Target, a haemin-degrading HemS/ChuX domain-containing protein from Bacteroidota: MNAVAESKASTLRAAWEGLKKSKPTLRIRDCAQELGVSEAELLATTVGDYSTKLEGDWTKLVERLPELGRVMSLTRNEGCVLEHKGPFQKIEIMGPPTHRMATVIGPIETRVFFSAWKFGFAVRLQTPHGLQQSIQIFDEAGNAVTKIF

Starting nanobody: QVQLQESGGGLVQAGGSLRLSCAASERTSKNYWLGWFRQGPGKEREFAAAINSLLDSTYYADSVKGRFTISRDNDKNTVYLQMNSLKPDDTAVYYCAASDDIFVVDYRRPEEYDYWGQGTQVTVSS

In silico complex, binder last:
């Protein structure tokens, strides 16, 4: 980040922290909406604090997800939250580079379309309920695609 | 128990190139983060480069961007640092480091790394 981008991130982070104090029940998605930014933009303000921006070949990440053992895979939109608990198991990568996908079979069963995976973060956040660790994936608009806890 | 062994250091003239290697002695660690740090004469150890082995994402200190390239082999047992356009200021002992924590948040901090090599000397003469 350049000096101007860092100053804007610092201002956004301060606004988010203020919002968390005044409305402590709001989730990051709701905070982003109130602040007129994307969820990924809010999370990006934490890079170097409690998150790391991940870049690279998402197929490699998905192929190694079984190494995490038991996880909770969360996918959410305005109407539904899906939470699948268990290990990632059978993973098959297929398709041409422009439409690369994965099929995951097992306790977590899903299809992944890598064209929608644009931003990712590894997050290590201390909460009142303990240490929370997650991988969070966002699309080009900065909306969450999926999160793995 | 991971043991890291650096090699490839030596004496080189300014403008030259060297390739450092770091081999892990055991496969039992996952080595999610691999990094190179360096310590020049009378200086503190500083970050040079890191790679996240899950994505092969690479990260560089500003002082080495465009000149150094970190990579690893497909076997995941060896990480490399290709150093081009070397300058006298690059003179340092170079250390390889690894972490088994996927959730490293500040890869530039030595405290994030669990395992360290003994270092290899790089000397760049003018």
């Amino acid at each position: 980040m350049n000096a101007v981008a860092e100053s804007k991130a610092s201002t956004l982070r301060a606004a988010w922290e203020g919002l968390k104090k005044s409305k402590p029940t709001l989730r990051i998605r709701d905070c982003a909406q109130e602040l007129g930014v994307s969820e990924a933009e809010l999370l990006a303000t934490t890079v170097g604090d409690y998150s790391t921006k991940l870049e690279g070949d998402w197929t490699k990440l998905v192929e190694r997800l079984p190494e995490l053992g038991r996880v909770m895979s969360l996918t959410r939109n305005e109407g539904c939250v899906l939470e699948h608990k268990g290990p990632f198991q059978k993973i098959e990568i297929m398709g041409p580079p422009t439409h690369r996908m994965a099929t995951v079979i097992g306790p977590i069963e899903t299809r992944v379309f890598f064209s929608a995976w644009k931003f990712g973060f590894a997050v290590r956040l201390q909460t009142p309920h303990g240490l929370q660790q997650s991988i969070q994936i966002f699309d080009e608009a900065g909306n969450a695609v999926t999160k793995i806890f | 128990q991971v043991q890291l062994q650096e090699s490839g250091g030596g004496l080189v003239q300014a403008g030259g190139s060297l390739r450092l290697s770091c081999a892990a002695s055991e496969r039992t660690s996952k080595n999610y983060w691999l990094g190179w740090f360096r310590q020049g004469p009378g200086k503190e150890r500083e970050f040079a480069a890191a790679i996240n082995s899950l994505l092969d994402s690479t990260y560089y200190a500003d002082s080495v961007k465009g000149r150094f390239t970190i990579s690893r082999d497909n076997d995941k047992n060896t990480v490399y640092l290709q150093m081009n356009s070397l300058k006298p200021d690059d003179t340092a002992v170079y250390y390889c480091a690894a972490s088994d924590d996927i959730f490293v948040v500040d890869y530039r901090r030595p405290e994030e790394y669990d395992y360290w090599g003994q270092g290899t000397q790089v000397t760049v003469s003018s």

The site combines a helical face (Lys60, Leu61, Arg64, Glu67, Leu68), a stretch of loop and strand from Gly48 to Asp57, and neighbouring strands carrying Ala122 to Arg124 and Gln133 to Ile135. The nanobody's CDR1 and CDR2 meet the helix and the loop before it, while CDR3 lies across the strands. Numbering is sequential along each chain, not an antibody scheme.

All structures and outcomes here are computed predictions, with no experimental check. Each candidate is compared with the parent sequence, meaning the best design so far.

## Candidate 1: N52Y/V105I

N52Y/V105I comes out behind in the prediction. In the parent, CDR2 Asn52 only grazes target Leu54, while CDR3 Val105 rests against target Tyr50, Ser51 and Arg124 and hydrogen bonds to Thr52 through its backbone. Both replacements are larger, so crowding is possible, but the candidate has no reliable pose to confirm it.

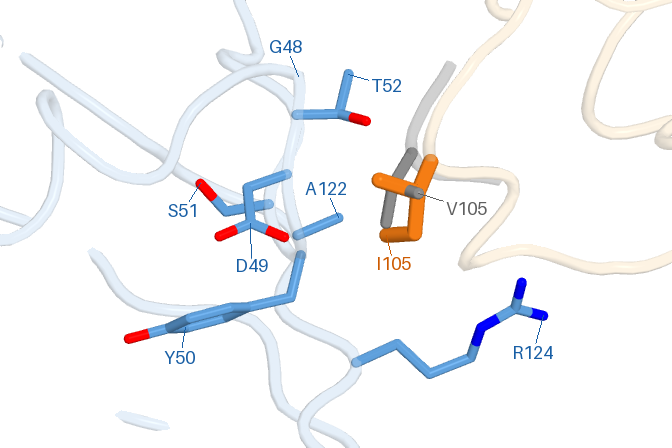
V105I near target Tyr50, Ser51, Thr52 and Arg124, with the old side chain in gray, the new one in orange and target residues in blue. Only one of the repeated predictions is pictured each time, with dashes for its possible hydrogen bonds; the text counts only contacts that most of the models share.

## Candidate 2: L55T/S57Y

With L55T/S57Y, predicted binding is reduced. The binder's Leu55 lies along target residues Leu54 to Trp58 and reaches Leu61, and its Ser57 hydrogen bonds to the backbone of target Glu55. Threonine shortens the first side chain, and tyrosine puts a ring where a small hydroxyl fits. Either could disturb CDR2, though the new placement is uncertain.

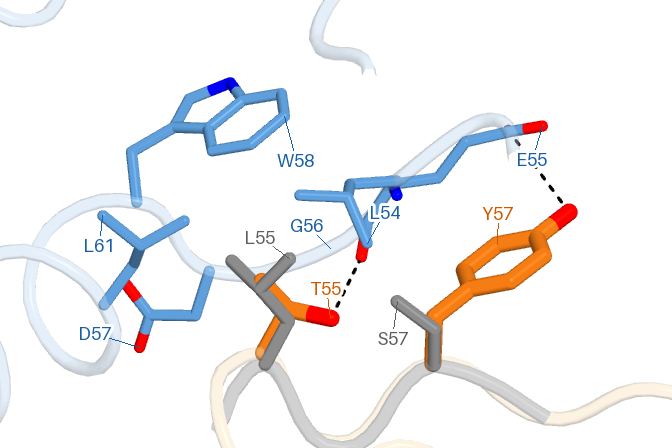
L55T/S57Y beside target Leu54 to Trp58 and Leu61.

## Candidate 3: L55V/S57F/F103W

L55V/S57F/F103W ranks worse, again without a dependable pose. CDR2 receives a similar pairing of a short branched residue and a ring, this time with no hydroxyl at 57. In CDR3, tryptophan enlarges Phe103, which sits against target Arg124, Gln133 and Ser134. The damage could come from either loop.

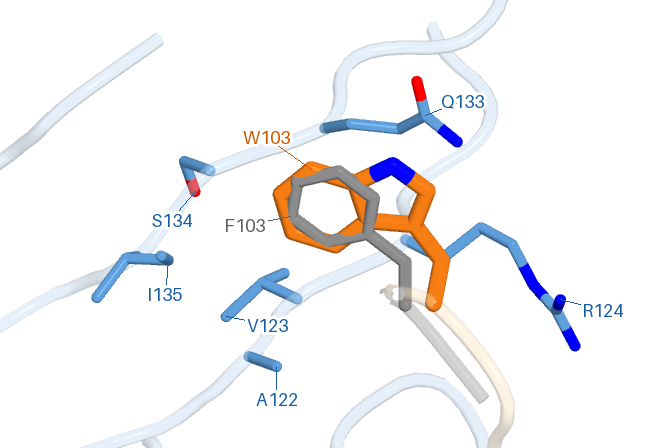
F103W near target Ala122 to Arg124 and Gln133 to Ile135.

## Candidate 4: Y32F/S57T/F103L

The predicted effect of Y32F/S57T/F103L is negative. CDR1 Tyr32 leans on target Arg64 and hydrogen bonds to Glu67, and phenylalanine lacks its hydroxyl. Threonine adds a methyl at binder position 57, and leucine removes the flat ring at 103. These look conservative, yet together they leave the binder with no well-defined position.

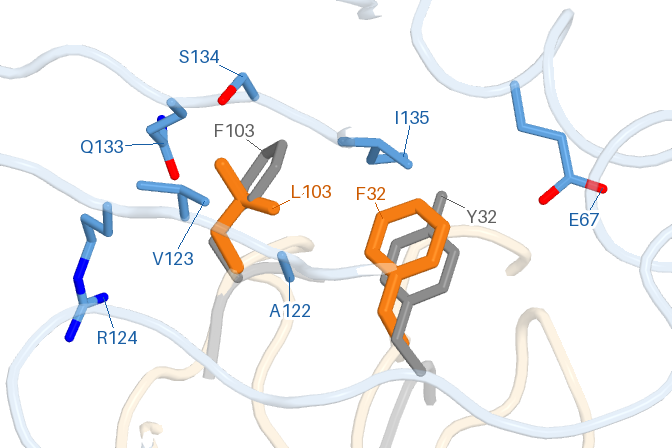
Y32F and F103L with target Glu67, Ala122 to Arg124 and Gln133 to Ile135.

## Candidate 5: N52F/L55N/D106S

N52F/L55N/D106S comes out far ahead in the prediction. The binder's Phe52 now presses against target Leu54, which asparagine hardly reached. Binder Asn55 touches target Gly56, Asp57 and Leu61 and makes a main-chain hydrogen bond with Asp57. CDR3 Asp106 only brushed target Thr52, and serine there has no lasting contact.

Elsewhere in the binder, Ser57 gains a bond to the target's Gly56 backbone and Phe103 reaches Ile135. Val105 picks up target Gly48 but loses Arg124 and its bond to Thr52.

A plausible reading is that the ring covers a hydrophobic spot while asparagine suits the polar loop, though no substitution can take sole credit. Tyrosine at 52 fared differently in candidate 1, perhaps because of its hydroxyl or the accompanying V105I. This becomes the parent sequence.

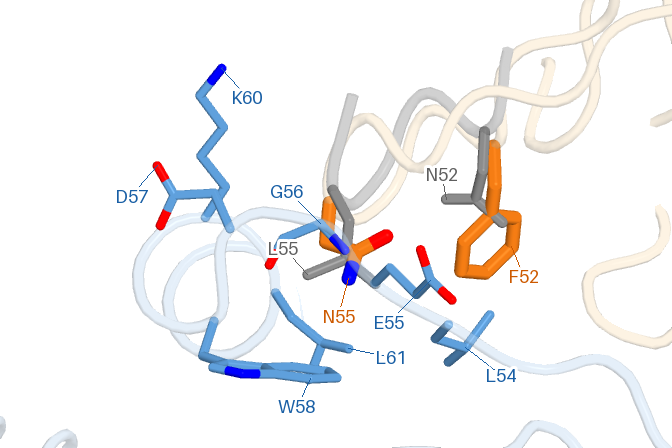
N52F and L55N beside target Leu54 to Trp58, Lys60 and Leu61.

## Candidate 6: S57E/F103L

Predicted binding is much weaker with S57E/F103L, and no convincing pose emerges. The binder's Ser57 bonds to the backbone of target Glu55 and Gly56, so glutamate would bring negative charge to an already acidic loop. Leucine probably cannot match the spread of Phe103 across target Ala122, Arg124 and Gln133 to Ile135.

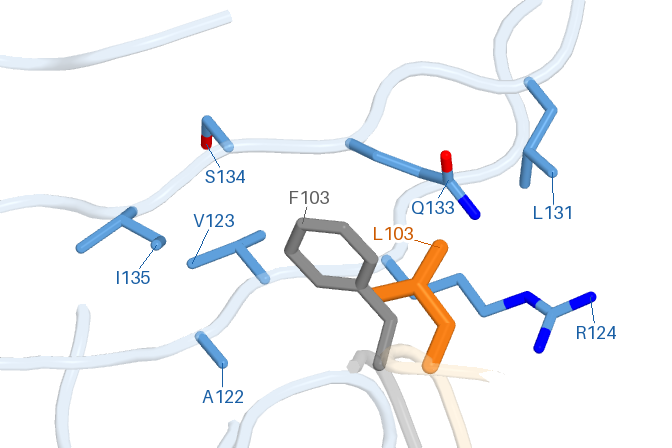
F103L overlaid on the earlier design's pose, near target Ala122 to Arg124, Leu131 and Gln133 to Ile135.

## Candidate 7: Y32I/N55D

Y32I/N55D falls far behind in the prediction. Isoleucine cannot supply the hydrogen bond from binder Tyr32 to target Glu67. Aspartate keeps the shape of binder Asn55 but replaces its hydrogen-bond donor with a negative charge beside target Asp57. Repulsion is a reasonable guess, although the complex is too uncertain to show it.

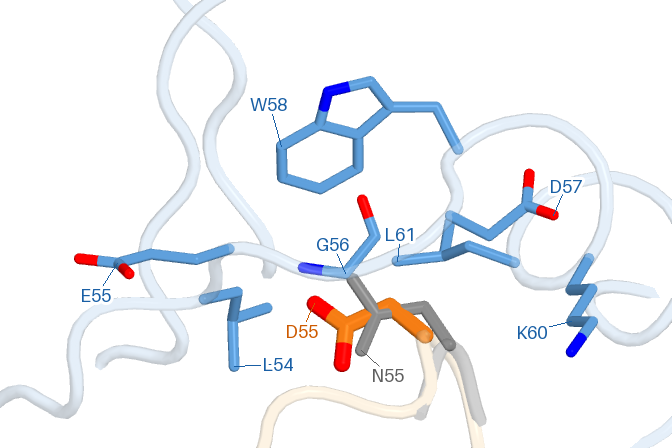
N55D overlaid on the earlier design's pose, beside target Leu54 to Trp58, Lys60 and Leu61.

## Candidate 8: D101S/V105A

With D101S/V105A, predicted binding is improved. CDR3 gives up the salt bridge from Asp101 to target Arg124, and Ser101 finds no regular partner. Val105 had side-on contact with target Gly48, Tyr50 and Ser51, whereas Ala105 hydrogen bonds through its backbone to Gly48 and Thr52. The smaller side chain may let the two chains approach more closely.

The binder's Trp33 also gains target Leu54. Its Asn55 trades the Gly56 contact and main-chain pairing with Asp57 for contact with Lys60 and a bond to the Glu55 backbone, while Tyr32 loses its bond to Glu67. Both substitutions are carried forward.

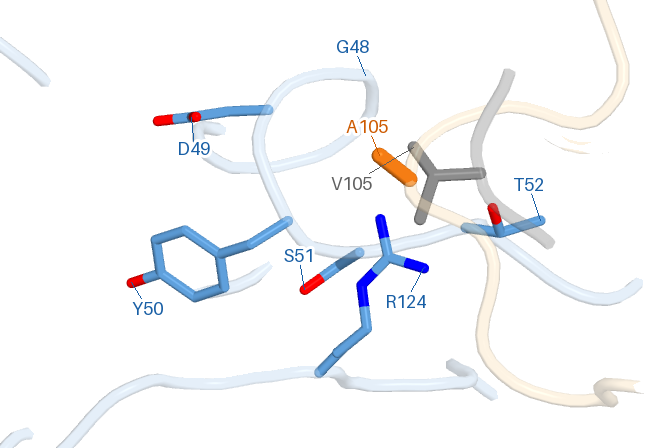
V105A beside target Gly48 to Thr52 and Arg124.

## Candidate 9: W33L/L54I/Y107E

W33L/L54I/Y107E ranks far worse. CDR1 Trp33 covers target Thr52 and Leu54, but leucine makes no sustained contact. CDR3 Tyr107 also lies on Thr52, which glutamate scarcely reaches. The binder's Ile54 keeps leucine's contacts with target Leu61 and Arg64.

Binder Phe52 and Tyr59 now touch target Thr52, with Tyr59 moving its backbone partner from Glu55 to Lys53, and Phe103 loses Ala122. Removing the aromatic cover around Thr52 seems the likeliest cost.

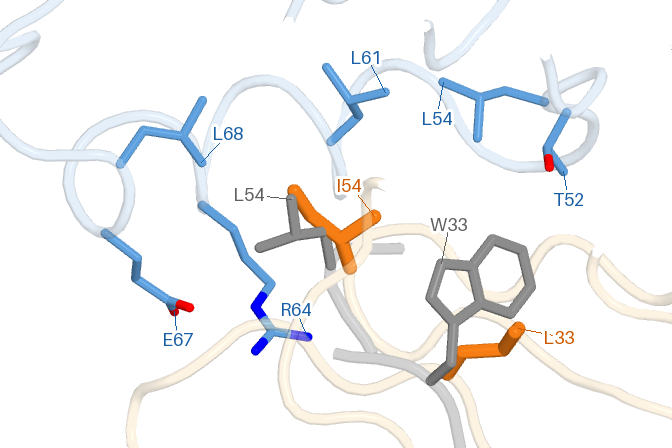
W33L and L54I with target Thr52, Leu54, Leu61, Arg64, Glu67 and Leu68.

## Candidate 10: N31L/S57A

The predicted effect of N31L/S57A is positive. CDR1 position 31 has no persistent target contact before or after. Binder Ala57 stays against target Glu55 but drops serine's hydrogen bond to its backbone.

The backbones of binder Ser29 and Leu54 gain bonds to target Arg64, Ala105 gains Tyr50, and the binder's Asp56 loses its salt bridge to Lys60. The contacts at the substituted positions don't explain the gain, though small size at 57 may matter more than a hydroxyl. This is the new parent sequence.

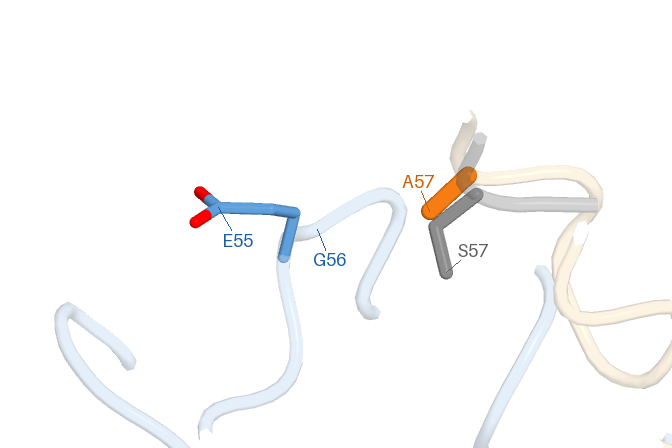
S57A next to target Glu55 and Gly56.

## Candidate 11: F103L/A105V

Predicted binding is sharply reduced by F103L/A105V. In the parent, Phe103 spans the target strands and bonds through its backbone to Arg124, while Ala105 sits close to target Gly48, Tyr50 and Thr52. Losing the ring and restoring valine's bulk could unsettle both CDR3 anchors, and the model settles on no pose.

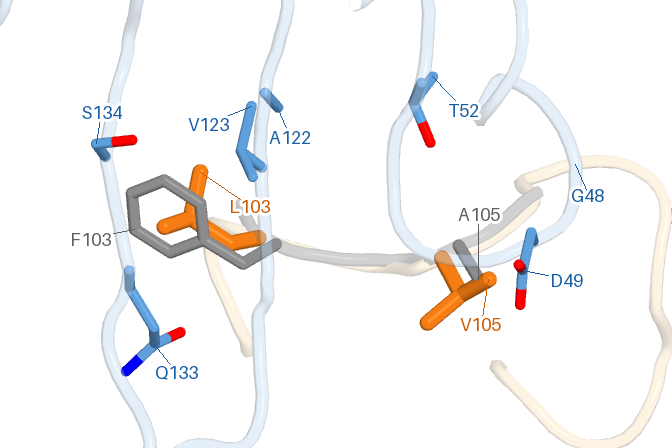
F103L/A105V with target Gly48, Asp49, Thr52, Ala122, Val123, Gln133 and Ser134.

## Candidate 12: F103L/A105V/Y107F

F103L/A105V/Y107F also ranks far worse. It repeats the previous pair and removes the hydroxyl from binder Tyr107, whose ring rests on target Thr52. The extra substitution does not restore a credible pose, and its own effect cannot be judged against such a poor background.

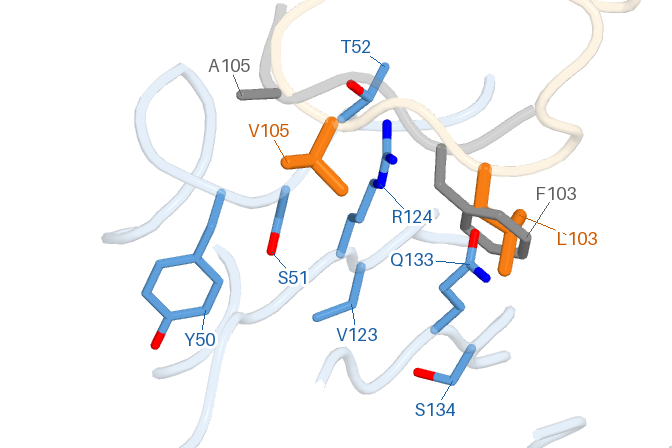
F103L and A105V with target Tyr50 to Thr52, Val123, Arg124, Gln133 and Ser134.

## Candidate 13: Y59H/F103R

For Y59H/F103R, predicted binding is far weaker. CDR2 Tyr59 lies against target Glu55 and hydrogen bonds to its backbone, which the shorter histidine may not reach. Arginine at 103 would put a positive charge next to target Arg124 in place of a hydrophobic ring. Without a trustworthy pose, both explanations are tentative.

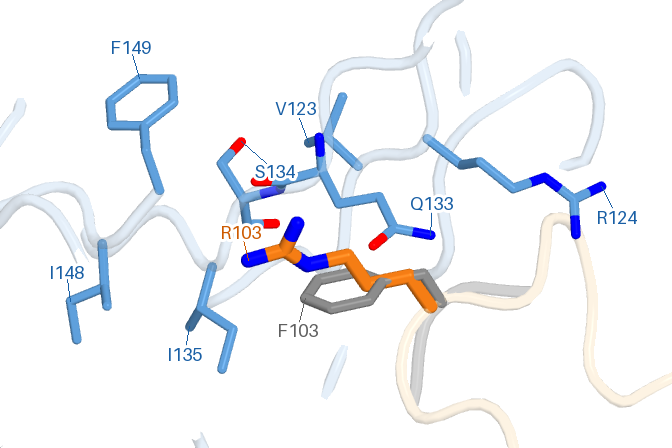
F103R overlaid on the earlier design's pose, with target Val123, Arg124, Gln133 to Ile135, Ile148 and Phe149.

## Candidate 14: L54I/F103Y

L54I/F103Y comes out behind in the prediction. The binder's Ile54 keeps target Leu61 and Arg64 and adds Lys60, but loses the backbone bond to Arg64. Tyr103 retains only target Gln133 and Ser134, giving up Ala122, Ile135 and Arg124, including the hydrogen bond. The added hydroxyl may stop the ring from seating fully.

Binder Ser106 and Arg109 gain contacts with target Gly48 and Asp49, respectively, while Asn55 loses target Leu61 and its bond to Asp57. The gains apparently do not cover the losses.

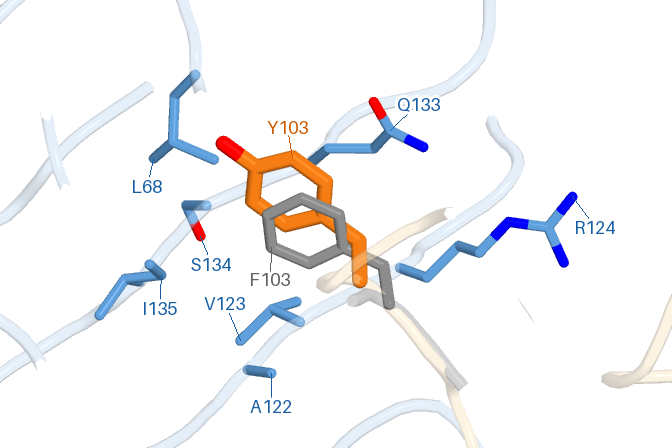
F103Y with target Leu68, Ala122 to Arg124 and Gln133 to Ile135.

## Candidate 15: W33Y/A105V

The predicted effect of W33Y/A105V is strongly negative, and the binder's placement becomes unclear. Tyrosine offers less surface than Trp33 for covering target Thr52 and Leu54. Valine works in earlier parents, but here it may crowd the backbone bonds that Ala105 makes to target Gly48 and Thr52.

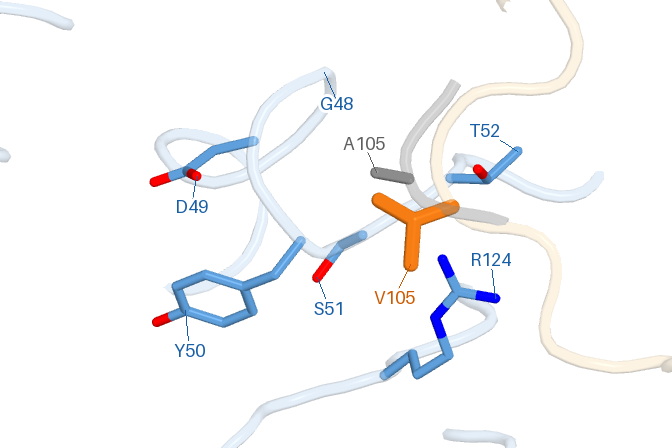
A105V beside target Gly48 to Thr52 and Arg124.

## Candidate 16: W33I/N55L/A105V

W33I/N55L/A105V ranks far worse, with no reliable pose. Isoleucine removes the binder's Trp33 ring from target Thr52 and Leu54, and valine again adds bulk at 105. Leucine lacks the amide with which binder Asn55 can bond to the backbone of target Glu55 and Asp57. The parent sequence stays.

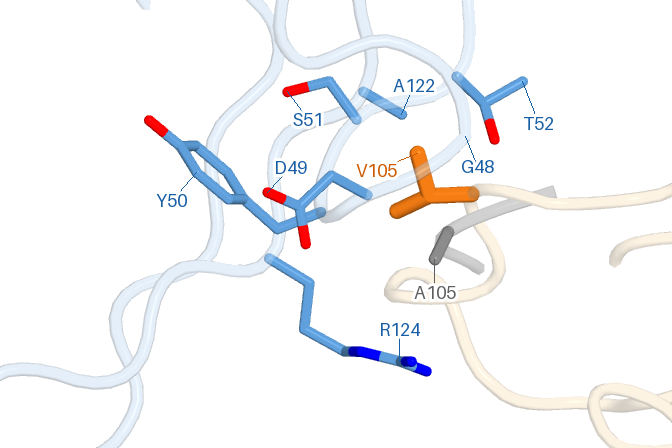
A105V overlaid on the earlier design's pose, near target Gly48 to Thr52, Ala122 and Arg124.

## The resulting design

The best design is candidate 10, carrying N31L/N52F/L55N/S57A/D101S/V105A/D106S. It ranks far better than the start, and its interface is predicted with confidence.

Final sequence: QVQLQESGGGLVQAGGSLRLSCAASERTSKLYWLGWFRQGPGKEREFAAAIFSLNDATYYADSVKGRFTISRDNDKNTVYLQMNSLKPDDTAVYYCAASDSIFVASYRRPEEYDYWGQGTQVTVSS

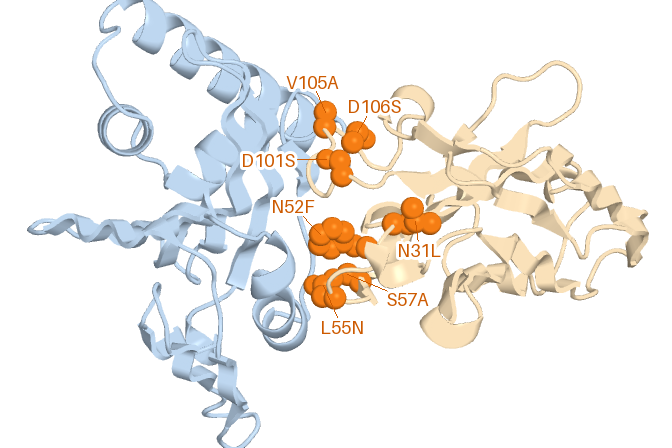
The whole final complex, with the target in pale blue, the binder in pale orange and side chains that differ from the start as orange spheres.

## What this target wants from a binder

Every candidate combines substitutions, so preferences at single positions are inferences. The predictions favor aromatic cover over target Thr52 and Leu54, supplied by binder Trp33, Phe52 and Tyr107. They also favor Phe103 on the strands around target Arg124 and Ile135, since every candidate with leucine, tryptophan, tyrosine or arginine there ranks worse.

Along the target's acidic Glu55 to Asp57 loop, the favored binder residues are a neutral amide at 55, a small side chain at 57 and tyrosine at 59. On the helix, binder Leu54 meets Leu61 and Arg64, and the backbones of Ser29, Ser53 and Leu54 hydrogen bond to Arg64. In CDR3, alanine is favored at 105, where it and Val104 make backbone bonds to the target's Gly48 to Thr52 stretch.

Backbone bonds and close fit appear to count for more than salt bridges. Binder Glu112 keeps its bridge to target Arg124, but those from Asp56 and Asp101 disappear in candidates that rank better. The predictions argue against negative charge at binder positions 55 and 57, extra bulk at 57 and 105, and replacing Trp33 or Phe103.